Substitutions in a helical minibinder against a bacterial heme-binding protein

The target, a heme-binding protein from Pseudomonadota or possibly one domain of it, has the sequence: MKPALTLDDAKKLMAVAEEEARRNKWEVVIAILNDGGRIVAVHRMDGARPGNDQIAIAKATTSAMTCRPSVVWERWIEGRHKAYATFPFIAAQGGLPIIIDGDLIGAIGVSGVKSSEDEQIAMAAISAVFPDAKTCREGEENDAQSF

The starting binder, of 69 residues, has the sequence: SMIEERIAELERELDRLYRKFVREFQQYLQMNAANADERVLRRQQRKIKRTVEQMEDVAAQIKALEALL

Co-folded model of the target and the binder:
């Protein structure tokens, strides 16, 4: 039976993500989804702009449904398939899957600052709470993921 | 060349898979918004994941062939 992301796991992820954001004086929305792409928690930090909640959830959804960082799809569209950029899913950096032993257990999405900074927050949370987790397909944990 | 022709075939297949991926993702979003049963949503998610895996396999083949040029 594969591990499942619990509410307690989501609370730990949120605590780390919010601390990383606070340390950098960033105000963001953070969304945590389970392995089926359903919301476990969404936190809006005080001062985060309107609409960032929908974007954070969408970035996490992309990562949960594809088991890839959402940046992979951003790079895909920029480099090869920009004609598909109008389809209704978020292909913007800031979403990461949480993968343990090859199994997706959940996803995190962040929105509110530069997309690389959004991803930095997500990565900090995963690294602290699930130090053995991967955020990319096996064999692609170095550098930026791409197709 | 034969390598370039094979790459072109694989690129067309990759485009087909991408369009399939987008349709499957859109279907998931519609089902989720309509509160579809959990088993239906998880089945759709598995379809999406399988299509992404197929795309990555094709992309890896293209990359391997490009290395021979």
């Amino acid at each position: 039976m594969k591990p499942a992301l619990t509410l307690d796991d989501a609370k730990k992820l949120m605590a780390v993500a919010e601390e990383e954001a606070r340390r950098n004086k960033w105000e963001v929305v953070i969304a945590i989804l389970n392995d089926g792409g359903r919301i476990v928690a969404v936190h809006r930090m005080d001062g985060a702009r309107p609409g960032n909640d929908q974007i954070a959830i969408a970035k996490a959804t992309t990562s949960a449904m594809t088991c890839r960082p959402s940046v992979v799809w951003e790079r895909w569209i920029e480099g090869r398939h920009k004609a598909y950029a109008t389809f209704p899913f978020i292909a913007a950096q800031g979403g990461l899957p949480i993968i343990i032993d090859g199994d997706l257990i959940g996803a995190i999405g962040v929105s509110g600052v530069k997309s690389s900074e959004d991803e930095q927050i997500a990565m900090a949370a995963i690294s602290a709470v699930f130090p053995d987790a991967k955020t990319c397909r096996e064999g692609e944990e170095n550098d930026a993921q791409s197709f | 060349s034969m390598i370039e022709e094979r790459i072109a075939e694989l690129e067309r297949e990759l485009d087909r898979l991408y369009r399939k991926f987008v349709r499957e993702f859109q279907q998931y979003l519609q089902m989720n918004a309509a509160n579809a049963d959990e088993r239906v949503l998880r089945r759709q998610q598995r379809k999406i994941k399988r299509t992404v895996e197929q795309m990555e396999d094709v992309a890896a083949q293209i990359k391997a062939l490009e290395a021979l040029l």

The binder lays two helices across a largely hydrophobic site formed by target Met65, Thr66, Trp73, Trp76, Tyr84, Phe87 and Phe89. On one flank lies the target's loop from Asp35 to Arg38, and Arg68, Arg80 and Arg137 add positive charge elsewhere on the rim. None of these binders has been made or assayed, and all structures and outcomes are computed. Each mutant is built on the best design so far, the incumbent, and compared with it. Residues belong to the binder unless assigned to the target.

(1) Arg19→Gln, Asn32→Ile and Val52→Ile together are far inferior by the score, and no reliable complex is predicted. Arg19 has no lasting contact, but Asn32 hydrogen-bonds to target Arg38 and Val52 rests on target Thr66 and Trp73. Lost polarity at 32 or crowding at 52 could be responsible.

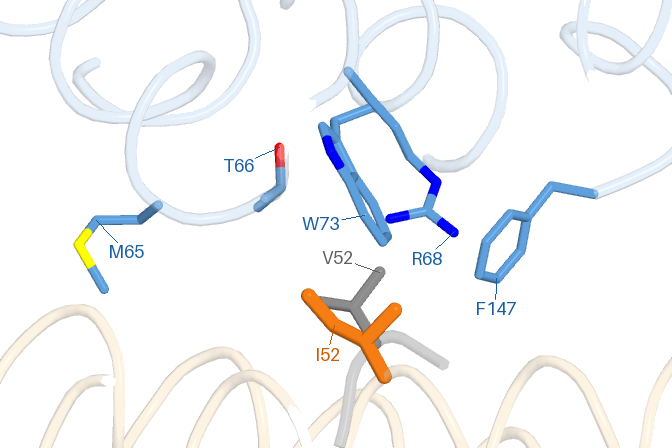
Val52→Ile near target Thr66 and Trp73, with the old side chain gray, the new one orange and target residues blue. Each close-up shows one of several predicted models, with close polar atoms joined by dashes; the discussion ignores those that don't recur across predictions.

(2) Tyr18→Phe leaves the modelled interaction about as strong as before. Tyrosine lies against target Tyr84, while phenylalanine also reaches target Trp76 and Phe87. The hydroxyl appears dispensable in this background, but the wider packing earns nothing, and the starting design remains the incumbent.

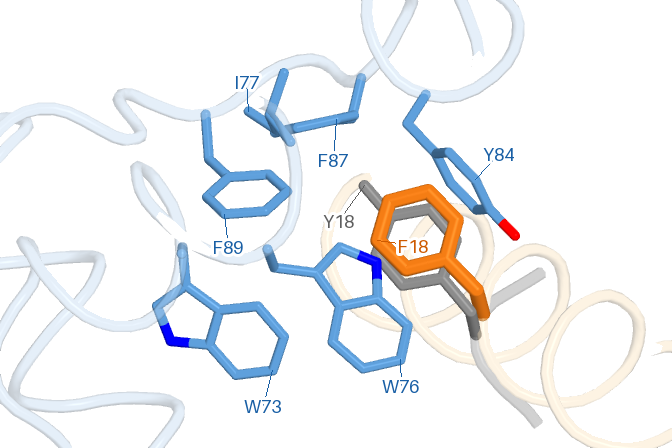
Tyr18→Phe among target Trp76, Tyr84 and Phe87.

(3) Asp15→Glu is expected neither to help nor to hurt. Both acids merely graze target Tyr84, so the extra methylene adds little. Phe25 also loses contact with target Thr61.

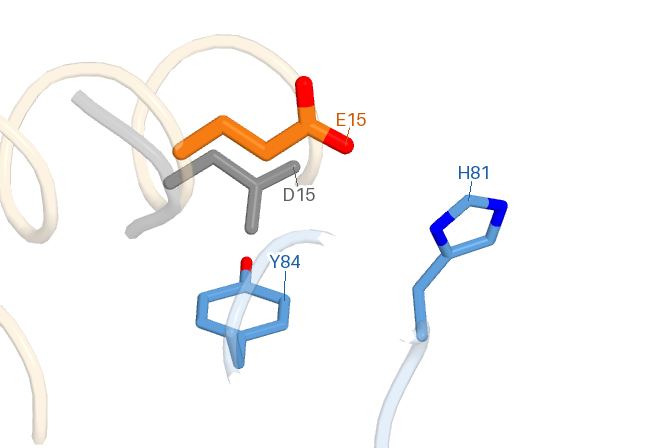
Asp15→Glu beside target His81 and Tyr84.

(4) With Tyr18→Val, Phe25→Met and Glu38→Trp, the modelled interaction gets weaker and its geometry becomes uncertain. Glu38 has no stable partner, whereas Tyr18 meets target Tyr84 and Phe25 covers target Thr61, Thr62, Met65 and Phe89. Removing two interface rings at once may be the cause, though no substitution is isolated.

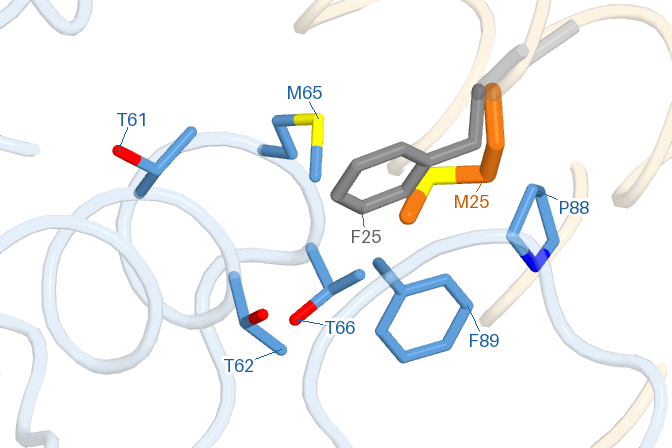
Phe25→Met near target Thr61, Met65 and Phe89.

(5) Gln45→Leu is expected to hurt severely, and the binder can no longer be placed with confidence. The glutamine in the second helix hydrogen-bonds to the backbone of target Asp35 and Ala64. Leucine has similar bulk but no polar group, so it probably leaves that backbone without a partner.

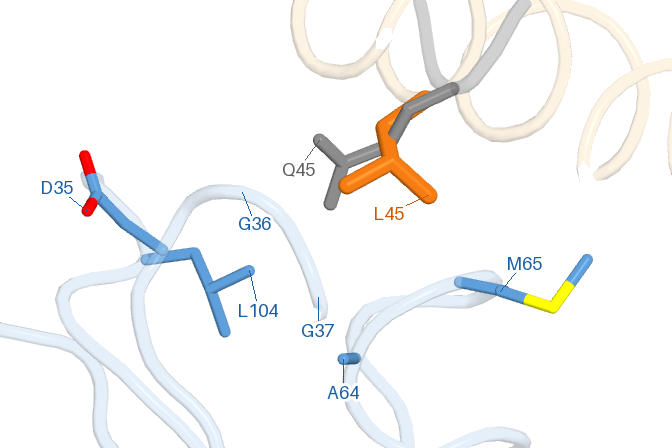
Gln45→Leu near target Asp35, Ala64 and Met65.

(6) Ala36→Glu, in the loop between the helices, is level with the incumbent by the score. A glancing contact with target Arg38 becomes a hydrogen bond, but through the binder's backbone. The new carboxylate forms no salt bridge, which may be why nothing is gained.

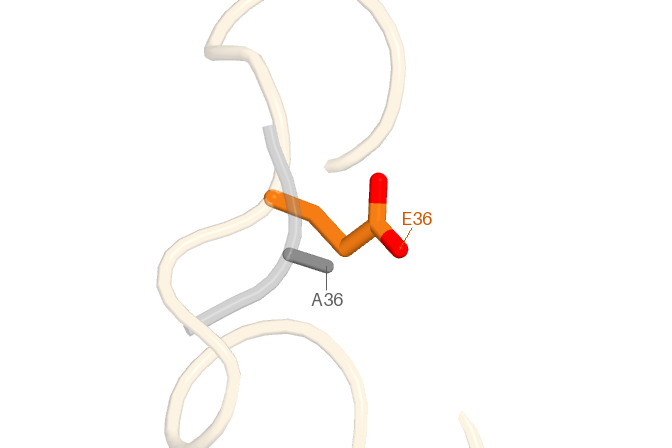
Ala36→Glu, with no target residue near enough to be drawn.

(7) Glu56→Pro makes little difference to the modelled interaction. Salt bridges to target Arg68 and Arg137 give way to faint contacts with target Arg68 and Asp143, while Asp15 gains a hydrogen bond to target Tyr84. Since proline also tends to disturb helices, the tolerance is surprising; perhaps competition from water makes these bridges worth little.

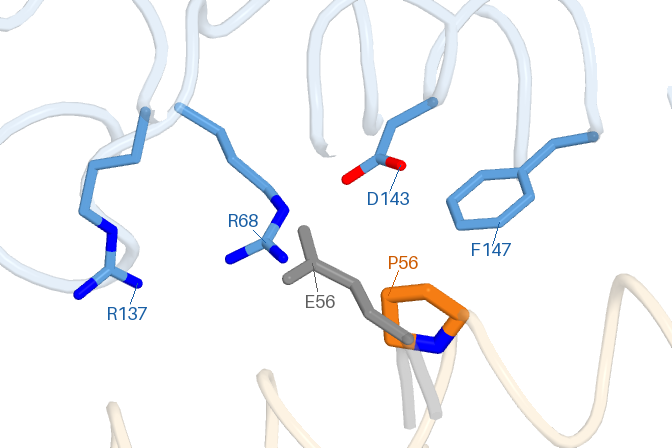
Glu56→Pro near target Arg68, Arg137 and Asp143.

(8) Tyr18→Met, Gln45→Glu and Ala59→Leu give a mutant that is far inferior by the score and has no dependable binding geometry. It removes the ring against target Tyr84 and enlarges the residue against target Phe147. Glutamate at 45, like leucine, cannot donate hydrogen bonds to backbone carbonyls, a plausible but unisolated cause.

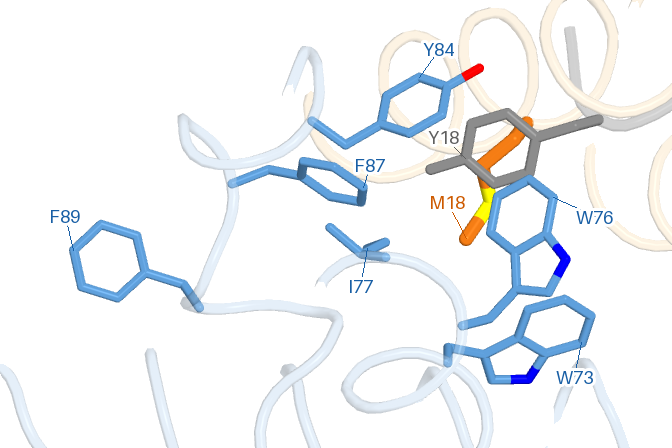
Tyr18→Met among target Trp76, Tyr84 and Phe87.

(9) For Asp15→Ser, the modelled interaction is essentially unchanged. Serine only brushes target Tyr84, as aspartate does, so the charge here seems unimportant. The starting design is still the incumbent.

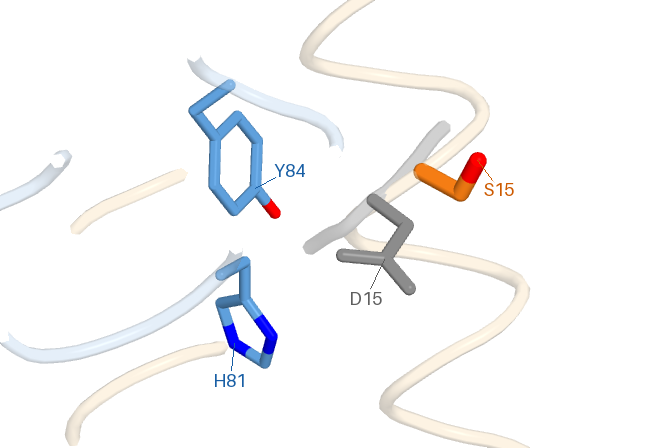
Asp15→Ser beside target His81 and Tyr84.

(10) Tyr28→Trp is superior by the score and becomes the incumbent. Tyrosine hydrogen-bonds to the backbone of target Gly36 and packs against target Met65; tryptophan spreads across target Gly37, Thr61 and Met65. Glycine leaves the backbone accessible to a flat ring, and the broader coverage apparently outweighs losing, in this model, both that hydrogen bond and the one from Gln45 to target Asp35.

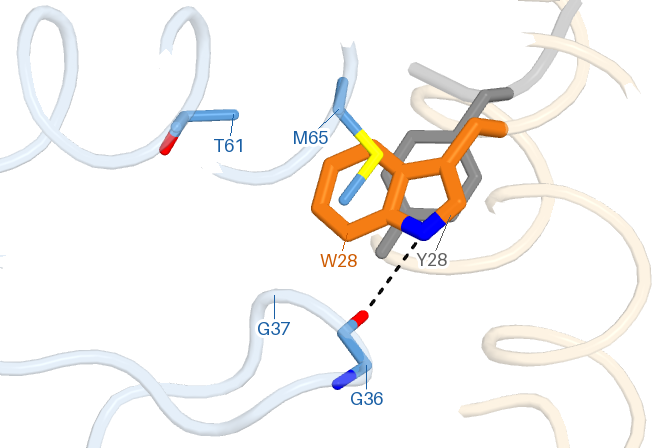
Tyr28→Trp against target Gly36, Gly37, Thr61 and Met65.

(11) Gln45→Arg makes the modelled interaction stronger and is carried forward. The backbone hydrogen bond moves from target Ala64 to Asp35, and the side chain packs along target Ala64 as well as Met65 and Leu104. Arginine seems to suit the site as a donor on a long aliphatic stem. Elsewhere, Tyr18 gains a hydrogen bond to target Thr86 and Leu14 reaches target His81 and Phe147, while Phe21 and Met55 leave target Trp73.

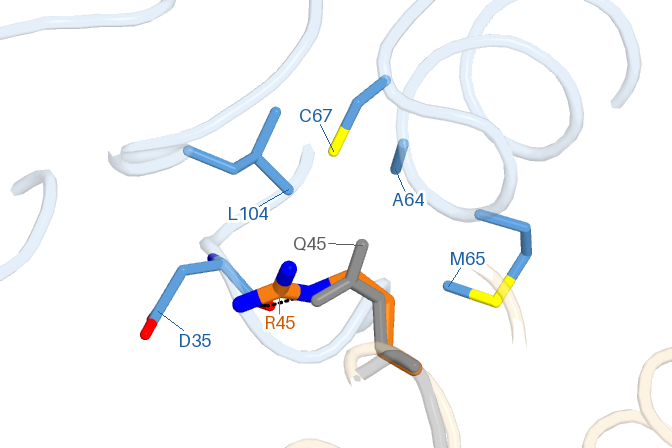
Gln45→Arg near target Asp35, Ala64, Met65 and Leu104.

(12) Tyr18→Phe, repeated on the new incumbent, is expected to hurt. Tyrosine now hydrogen-bonds to target Thr86 and the backbone of target Tyr84 and Phe87, whereas phenylalanine only packs on the two rings. The contrast with mutant 2 suggests that the hydroxyl matters once it has partners.

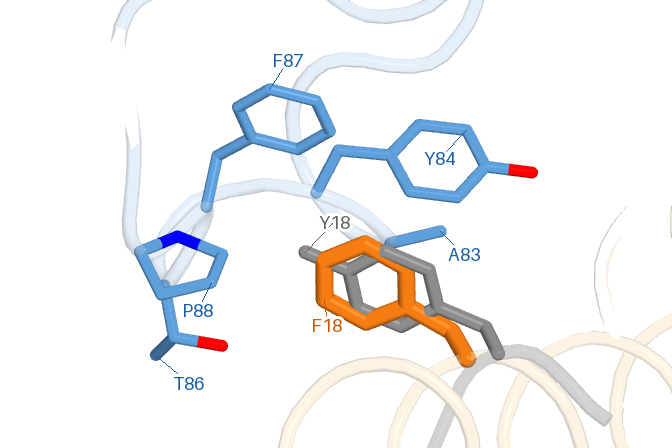
Tyr18→Phe near target Tyr84, Thr86 and Phe87.

(13) The modelled interaction gets much weaker with Phe21→Leu, Trp28→Leu and Glu66→Lys, and no credible complex emerges. Phe21 lies on target Thr66, Phe87 and Pro88, and Trp28 both packs and, in the current model, hydrogen-bonds to the backbone of target Gly36. Lysine at 66 reverses a charge that pairs with target Arg80. These effects cannot be separated here.

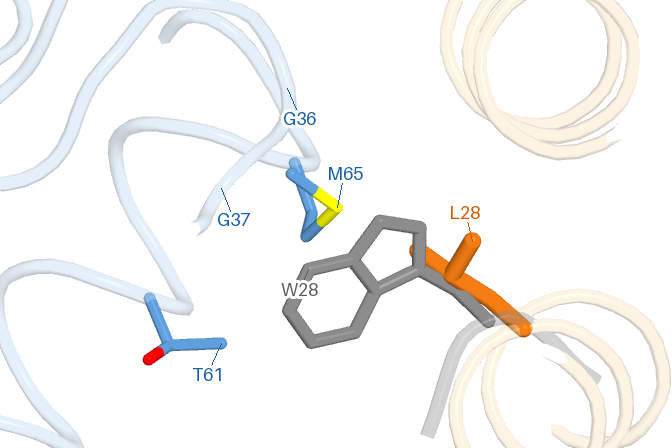
Trp28→Leu near target Gly36, Gly37, Thr61 and Met65.

(14) Glu38→Thr, Leu41→Ile and Glu66→Trp are jointly expected to hurt a great deal. Position 38 loses its hydrogen bond to target Asn34 and position 66 its salt bridge to target Arg80, although isoleucine keeps contact with target Arg38 and adds Gly36. The polar losses may contribute, as may two β-branched residues, which favor helices less.

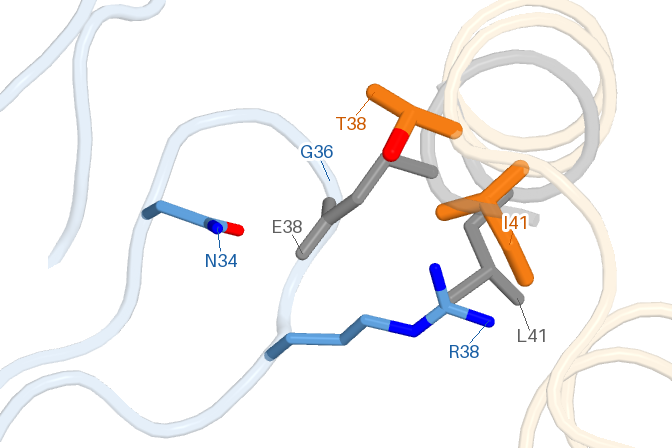
Leu41→Ile and Glu38→Thr near target Asn34, Gly36 and Arg38.

(15) Arg42→His is inferior by the score. Histidine still touches target Asp35 but offers a hydrogen bond in place of a salt bridge, and Lys49 loses its bond to the backbone of target Gly102. This aspartate probably prefers a full positive charge, which histidine seldom carries at neutral pH.

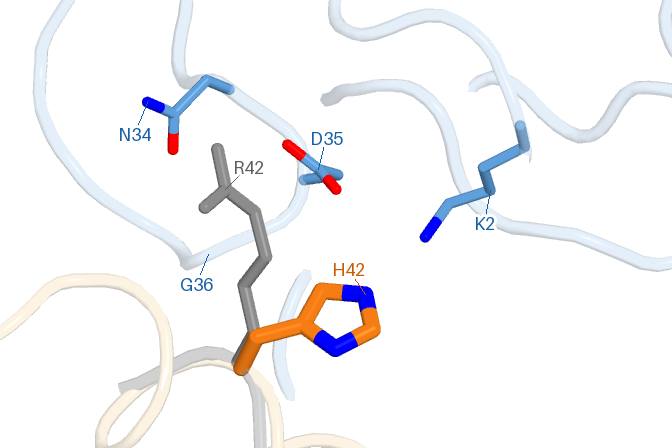
Arg42→His beside target Asn34 and Asp35.

(16) Asp15→Leu, Phe25→Ser and Gln26→Arg together are expected to help, and all three enter the incumbent. Leucine packs on target Tyr84, which aspartate scarcely reaches. Serine keeps target Pro88 and Phe89 but gives up Thr61, Thr62 and Met65, and position 26 trades a slight contact with target Pro88 for one with Thr86. Meanwhile Phe21 gains target Phe89, and Met55 gains target Trp73 and Phe147. New hydrophobic contact at 15 or resettling around a smaller residue at 25 might explain the gain, but neither is tested alone.

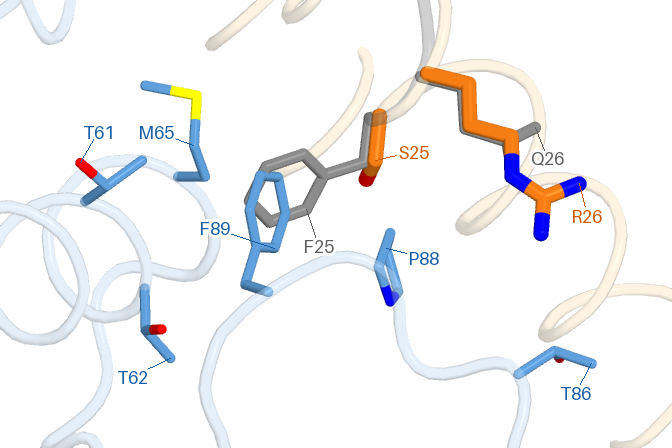
Phe25→Ser and Gln26→Arg near target Met65, Thr86, Pro88 and Phe89.

(17) With Phe21→Leu, Asp57→Glu and Ala64→Glu, the modelled interaction gets weaker. Position 21 exchanges target Thr66, Phe87, Pro88 and Phe89 for Trp73 alone. Positions 57 and 64 have no persistent contact before or after, yet the combination does not show which substitution is at fault.

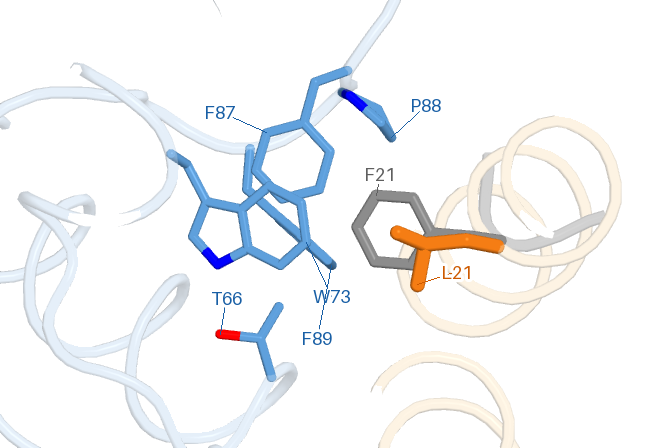
Phe21→Leu among target Thr66, Trp73, Phe87 and Phe89.

(18) Glu11→Leu is far inferior by the score. In the incumbent, glutamate only skims target Tyr84, and leucine finds no steady partner. The contacts do not explain so large a loss.

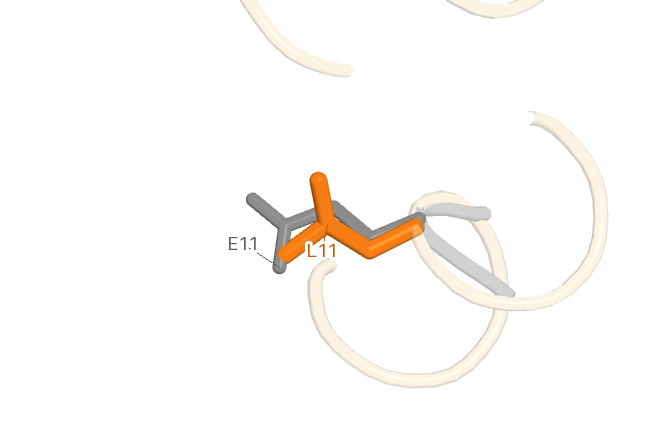
Glu11→Leu, with no target residue within drawing range.

(19) Phe21→Leu alone is expected to bind about as well as the incumbent, and is not adopted. Leucine leaves target Thr66, Pro88 and Phe89 but keeps Phe87 and gains Trp73, so an aliphatic residue can evidently serve here. The loss in mutant 17 therefore probably involves the substitutions at 57 or 64, alone or in combination with leucine.

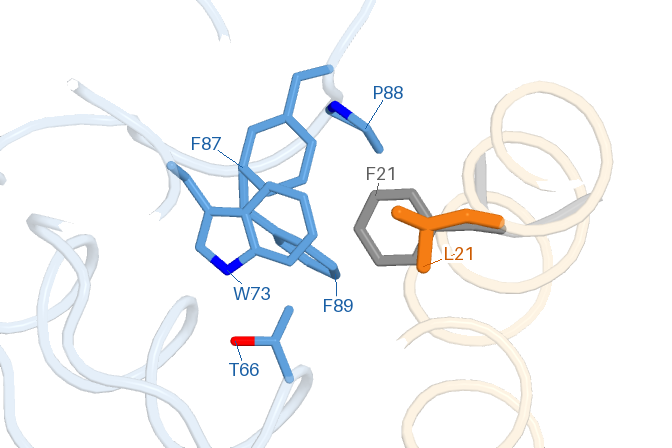
Phe21→Leu near target Trp73, Phe87 and Phe89.

The best design overall is mutant 16, which carries Asp15→Leu, Phe25→Ser, Gln26→Arg, Tyr28→Trp and Gln45→Arg. It is far superior to the start by the score, and its interface is predicted with confidence. Its sequence is: SMIEERIAELERELLRLYRKFVRESRQWLQMNAANADERVLRRQRRKIKRTVEQMEDVAAQIKALEALL

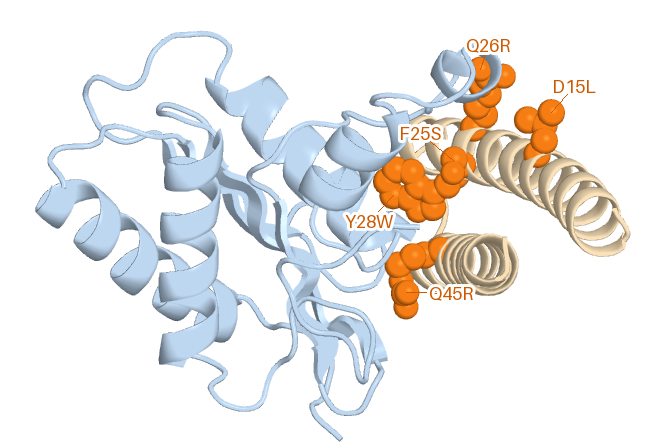
The final complex, with the target pale blue, the binder pale orange and side chains that differ from the start as orange spheres.

The predictions favor hydrophobic coverage of the target's aromatic surface, secured by hydrogen bonds to its backbone. The clearest preferences are tryptophan at 28, over target Gly37, Thr61 and Met65; a long donor at 45, with arginine the best tried; and tyrosine at 18, where its hydroxyl can reach the target loop around Thr86. Arginine is preferred to histidine at 42, opposite target Asp35. Position 21 accepts phenylalanine or leucine, and Leu14, Ile48, Val52 and Met55 complete the nonpolar face. Leu15, Ser25 and Arg26 are supported only as a set.

The predictions disfavor leucine at 45 and, for reasons unknown, at 11. They also counsel caution in replacing Asn32, Glu38 or Glu66, whose polar contacts are disturbed only within unfavorable combinations. Not every salt bridge appears necessary, however, since those of Glu56 can be removed from the starting design at little predicted cost.